Designing a minibinder for a Vibrio DUF4325 domain-containing protein

The surface this binder covers is built mostly from the beta strands of a Vibrio DUF4325 domain-containing protein. Valines, isoleucines and a threonine form a largely hydrophobic patch, accompanied by lysines and a loop bearing an aspartate.

Target sequence: MDTLLLGGFMTDVKVLTVSEYTTEPYGRYIDDGDGNGEEYRTDYIMPILKKGHNLIIKLDGVEDEYGSSFVVEAFANLIRKENMTYDEVKQRITFISDHQDWLDEIEYYLTEAKNDIHKRILMHG

Starting minibinder, 72 residues: SDEPFERVKEKFRELGLEEVLERFEELRAEAKSKGKDDLRAVVLLLVASMDDFSEEAQELVNFAWREMRENQ

The predicted pose of the binder on its target:
Amino acid sequence: MDTLLLGGFMTDVKVLTVSEYTTEPYGRYIDDGDGNGEEYRTDYIMPILKKGHNLIIKLDGVEDEYGSSFVVEAFANLIRKENMTYDEVKQRITFISDHQDWLDEIEYYLTEAKNDIHKRILMHG
Amino acid sequence: SDEPFERVKEKFRELGLEEVLERFEELRAEAKSKGKDDLRAVVLLLVASMDDFSEEAQELVNFAWREMRENQ
């Protein structure tokens, strides 16, 4: 199997901490107000990834917990809306948390998005 | 093996990041007591514990991250 070799001399890892954006990560879309997953994906995550960097996202420090709408829109929709494959997301983004259940939830939604894309291909192919 | 850890520690010393080096060693000892003595686990614990990233600290994290990738 051929592997596409990516240039690495400009590849850094950058660190984002969600609680520096919001301590209440509940909203889905920009129209929902501050602390939404759409803004986090488009304005915080994607600019770093488009420069070719890898990313570590620190999840701890929020006031309570993550809303499902935020997680889906910020993270899972990298696959649905930003043309990233599940493998690219797993390769380029590492999530850090003391809360294993939050990490498991993110993995669940990433897998769901992978499956959604595969279903769309099969239905139209 | 200790070889990737020693290369990272030498980088800490080169950059003059003594407090970060002490923290790295504490986290490694903690990870080791839990049976998780691998570089990735310790580097992620270190990143989790850091509040700020100076240019030197960012260079260190990049170096350690590359060591993790090269040693799989």

At the outset, binder helix 3 sets Leu44 against target Thr94 and Ile96, and Val47 against target Val15, Ile56 and Ile96. The binder backbone at Val47, Ala48 and Met50 hydrogen-bonds to target Lys58, while Phe53, in a binder loop, rests on target Val15. From binder helix 4, Gln58 and Asn62 hydrogen-bond to the backbone of target Val13, and Trp65 covers target Val13, Ile56 and Thr94.

All structures and outcomes here come from computational prediction and assessment of the interface, not from measurement. Each candidate makes substitutions in the parent, meaning the best binder so far.

1. D38P with V61I ranks far worse than the starting design. Binder Asp38 lies in a loop with no lasting target contact, and Val61 on helix 4 only grazes target Val13. The candidate cannot be placed reliably on the target. Proline may restrict the loop, or isoleucine may crowd the interface, but this pair cannot separate the two.

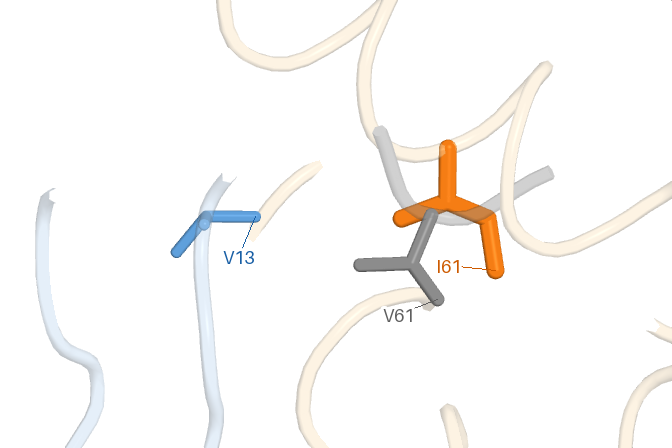
V61I beside target Val13, with the old side chain in gray, the new one in orange and the target in blue. These views use one predicted model apiece and draw its polar contacts as dashes; the text goes by what most predictions agree on, which may be fewer bonds.

2. R40Y, L44E and F53L reduce predicted binding, leaving the bound arrangement uncertain. Binder Arg40 on helix 3 only brushes target Thr94, whereas Leu44 and Phe53 both cover hydrophobic surface. Burying a glutamate beside target Ile96 is a plausible cost, although the other substitutions may contribute.

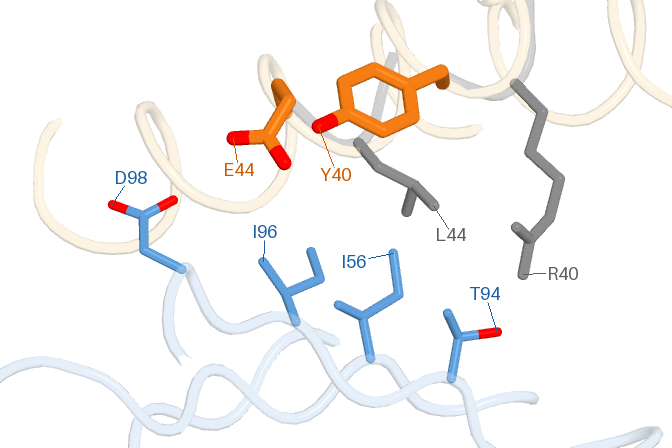
R40Y and L44E, overlaid on the parent's pose, with target Ile56, Thr94, Ile96 and Asp98.

3. R40L, Q58R and R69K are strongly disfavored by the calculation, and no dependable complex emerges. The parent's Arg40 and Arg69 make only glancing contact with target Thr94 and Gln91, respectively. Suspicion therefore falls on Q58R, since a longer, charged side chain may not reproduce glutamine's hydrogen bond to the backbone of target Val13.

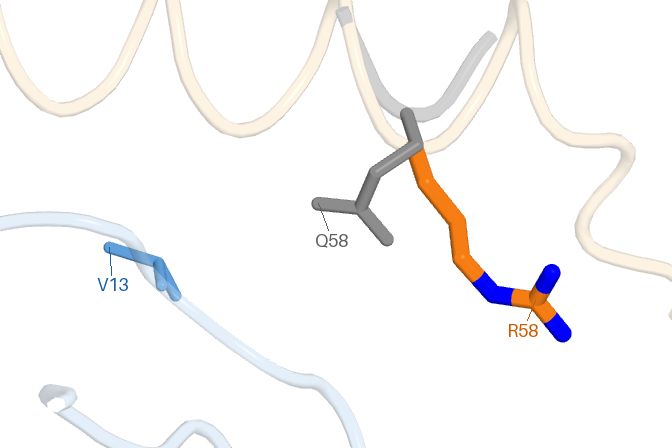
Q58R next to target Val13.

4. F12A, K32R and A57E bring a predicted gain, and all three pass into the new parent. They lie on binder helices 1, 2 and 4, and none engages the target consistently before or after. Elsewhere, binder Asp52 now sits near target Glu20, a like-charge pairing that would normally be unhelpful. The contacts do not explain this gain.

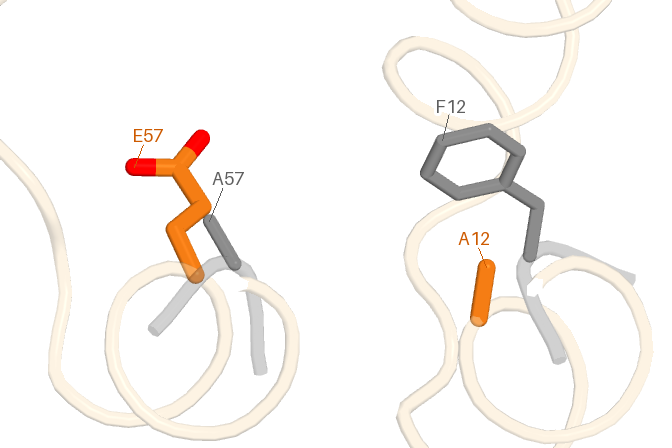
F12A and A57E, with no target residue near enough to show.

5. F53L, N62H and R69Y give a large predicted loss. In the parent, Asn62 lies against target Asp12 while bonding to the backbone of target Val13, and Arg69 skims target Met10, Thr11 and Asn54. A histidine ring may not suit that hydrogen bond, and leucine may cover target Val15 differently from phenylalanine. The modelled complex is too uncertain to tell.

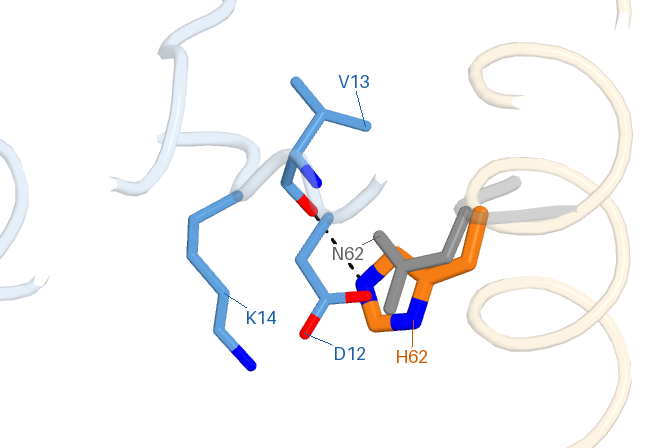
N62H with target Asp12, Val13 and Lys14.

6. V61T and N62M are predicted to weaken binding sharply, with no clear placement on the target. Methionine lacks the amide with which binder Asn62 bonds to target Val13, and threonine brings a hydroxyl near that same valine's nonpolar side chain. Either mismatch could matter.

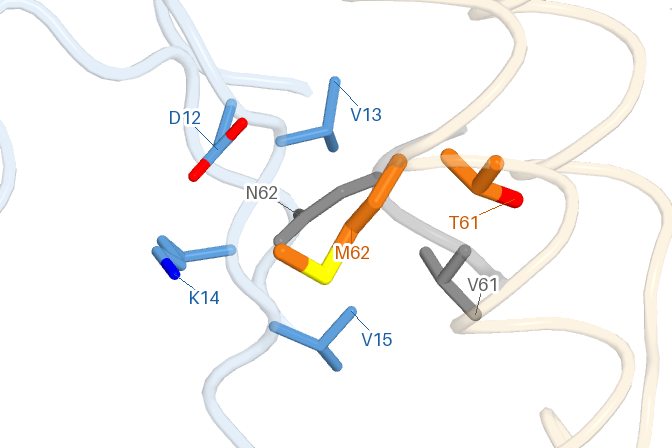
N62M and V61T alongside target Asp12, Val13, Lys14 and Val15.

7. L44R plus N62R ranks much worse. One long, charged side chain replaces the leucine on target Thr94 and Ile96, and another replaces the compact amide beside target Asp12. Arginine might seem a good partner for that aspartate, but no trustworthy complex supports the pairing. Both charges tried at binder position 44 accompany losses, though neither is tested alone.

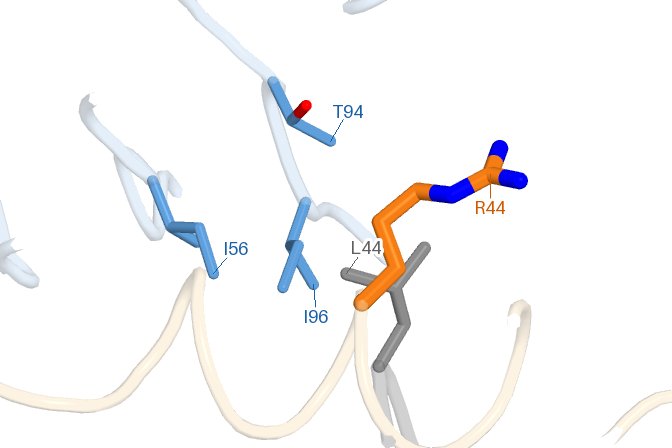
L44R, superimposed on the parent's pose, with target Ile56, Thr94 and Ile96.

8. With R40T, V47Y and R66Y, predicted binding is greatly reduced and the binding geometry is unresolved. Binder Val47 nestles among target Val15, Ile56 and Ile96, where tyrosine is probably too bulky. Binder Arg66 on helix 4 contacts target Thr11 and forms a salt bridge with target Asp12, which tyrosine cannot replace. Binder Arg40 has only its faint contact to lose.

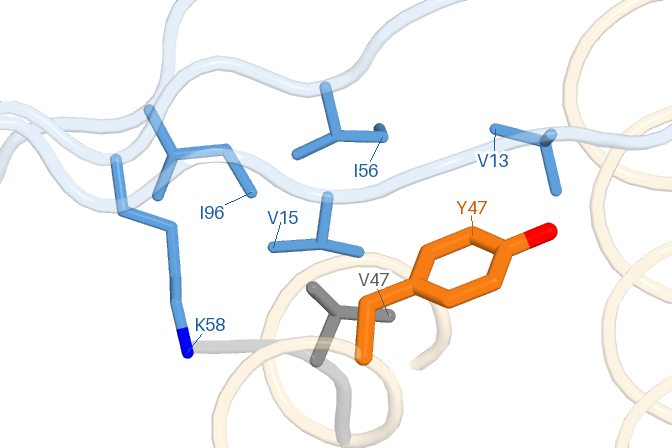
V47Y among target Val13, Val15, Ile56, Lys58 and Ile96.

9. D52E, F53Y and V61I are heavily disfavored by the calculation. Glutamate keeps and extends the negative charge near target Glu20, tyrosine adds a hydroxyl to the ring on target Val15, and isoleucine adds bulk near target Val13. Without a credible bound model, each remains only a possible cause.

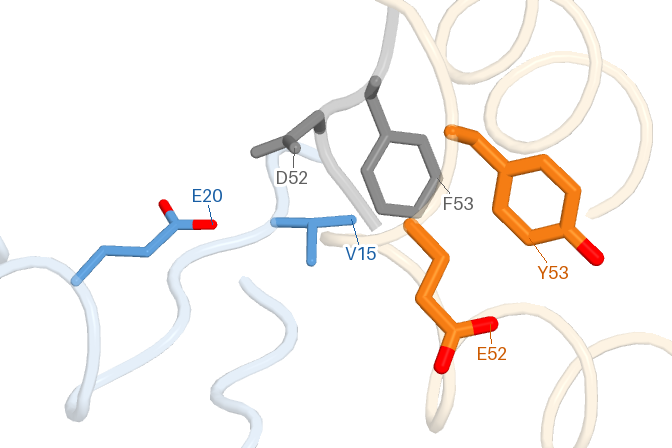
D52E and F53Y, mapped onto the parent's pose, with target Val15 and Glu20.

10. R69L alone improves predicted binding and is carried forward. At this helix 4 position, arginine lightly touches target Met10, Thr11 and Asn54, while leucine retains only the slight contact with Asn54. No new contact accounts for the gain, but a shorter, uncharged side chain may be easier to accommodate at the rim of the site.

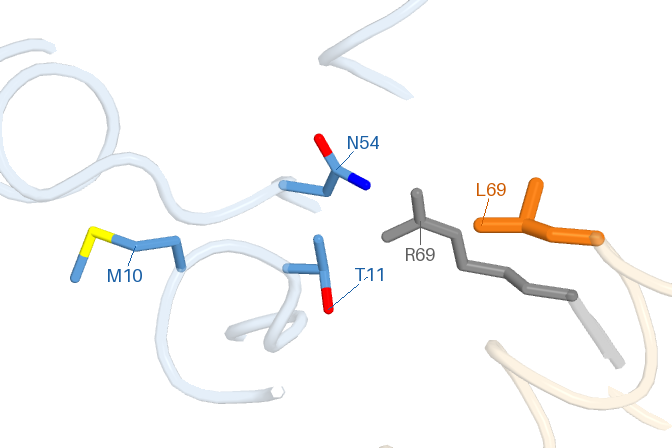
R69L near target Met10, Thr11 and Asn54.

11. A48Y, W65F and R66K produce a steep predicted loss, and the binder has no well-defined position. Tyrosine adds considerable bulk where the binder backbone meets target Lys58. Phenylalanine shrinks the ring covering target Val13, Ile56 and Thr94, and lysine keeps arginine's charge but may pair less well with target Asp12.

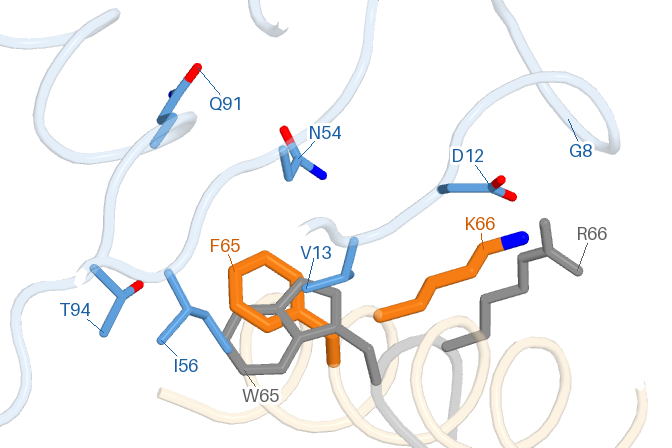
W65F and R66K with target residues including Asp12, Val13, Ile56 and Thr94.

12. V61I by itself ranks far worse. The parent's valine makes only marginal contact with target Val13, yet one extra carbon leaves the complex poorly defined. The contacts offer no clear reason, though isoleucine may fit badly among this parent's surrounding side chains. It may also have contributed to the losses in candidates 1 and 9.

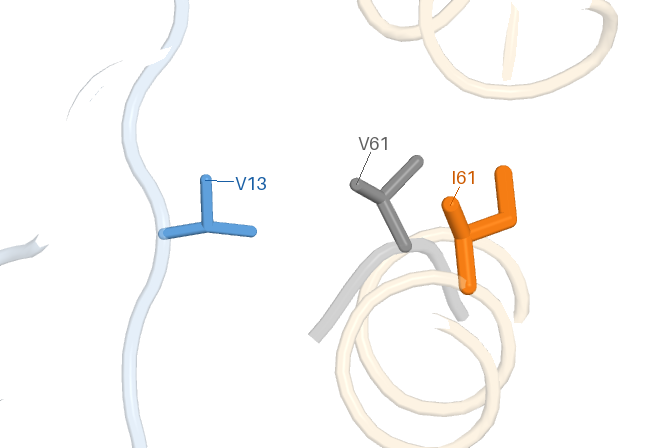
V61I opposite target Val13.

13. W65F by itself is predicted to weaken binding. Phenylalanine still lies against target Val13 and Ile56, but exchanges target Thr94 for Asn54. Tryptophan's larger ring system probably spans the strands better. The loss is milder than in candidate 11, suggesting that A48Y, R66K or both do additional harm there.

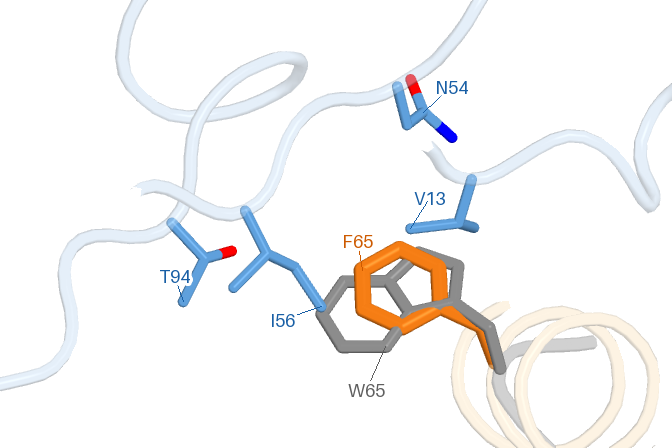
W65F with target Val13, Asn54, Ile56 and Thr94.

14. A31H, F53I and V61I are favored by the calculation and define the next parent. Binder Ile53 keeps the contact with target Val15, and Ile61 now grazes that valine as well as target Val13. Position 31 on binder helix 2 has no regular target contact, and binder Asp51 loses a salt bridge to target Lys58. The contrast with candidate 12 shows that the effect of V61I depends on context. Removing the ring at position 53 may make room for Ile61, although a role for His31 cannot be excluded.

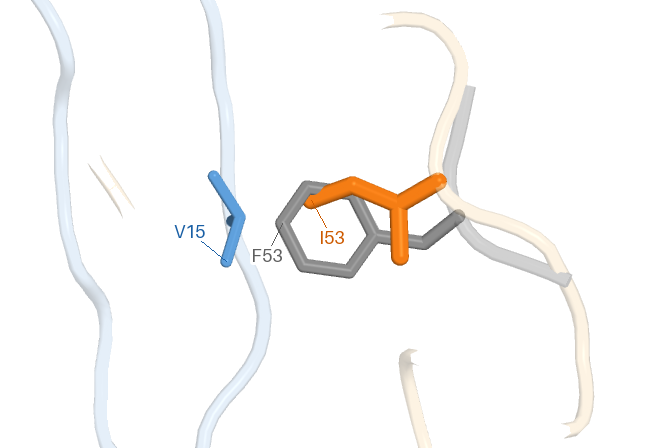
F53I against target Val15.

15. K34A leaves predicted binding essentially unchanged, so the parent keeps Lys34. Neither side chain makes a persistent target contact from this spot on helix 2, which fits the neutral result.

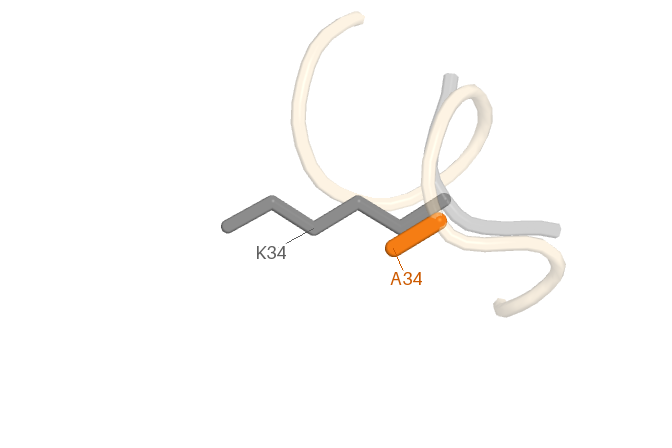
K34A, with no target residue close enough to draw.

16. M50L with M68V ranks better, and both are kept. In the binder loop, Leu50 preserves methionine's backbone hydrogen bond to target Lys58, while position 68 on helix 4 has no sustained target contact either way. The visible change is that binder Ile61 now sits firmly against target Val15. The substitutions may adjust the binder's own packing, but neither can be credited separately.

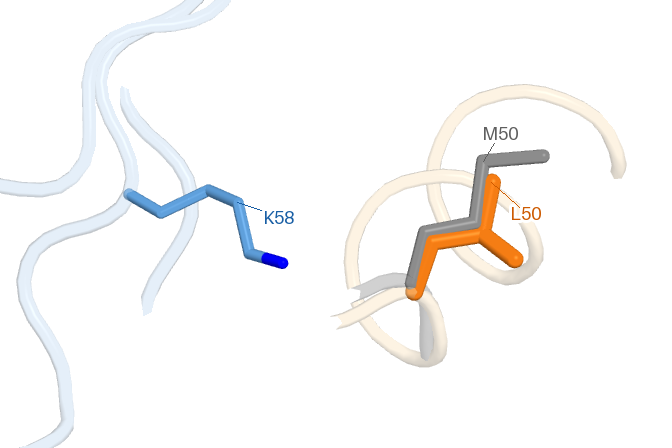
M50L beside target Lys58.

17. V8I ranks about level with the parent and is not adopted. This conservative substitution lies on binder helix 1, where neither valine nor isoleucine engages the target consistently.

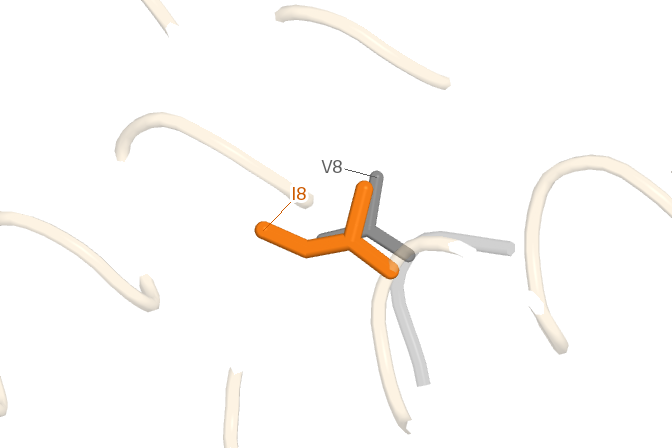
V8I, with no target residue within drawing range.

The best design overall is candidate 16, which carries F12A, A31H, K32R, M50L, F53I, A57E, V61I, M68V and R69L. It ranks far better than the start, and its interface is predicted with confidence.

Final sequence: SDEPFERVKEKARELGLEEVLERFEELRAEHRSKGKDDLRAVVLLLVASLDDISEEEQELINFAWREVLENQ

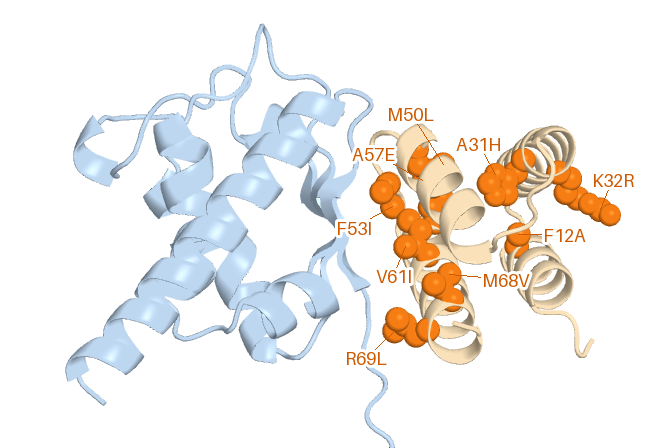
The final complex, with the target in pale blue, the binder in pale orange and side chains that differ from the start as orange spheres.

Against this target, the predictions favor closely fitted hydrophobic side chains over the strands. Binder Leu44 and Val47 together cover target Val15, Ile56, Thr94 and Ile96, and the large ring of binder Trp65 lies over target Val13 and Ile56. Binder Ile53 and Ile61 share target Val15, with Ile61 favored only when introduced alongside Ile53 and His31. At the rim, leucine is preferred to arginine at binder position 69.

The favored designs also keep their polar contacts: the amides of binder Gln58 and Asn62 bond to the backbone of target Val13, binder Arg66 pairs with target Asp12, and the binder backbone at positions 47, 48 and 50 bonds to target Lys58. Single substitutions argue against W65F and an unaccompanied V61I. More tentatively, because the evidence comes from combinations, the predictions discourage charge at binder position 44, bulky rings at 47 or 48, and replacement of Gln58, Asn62 or Arg66.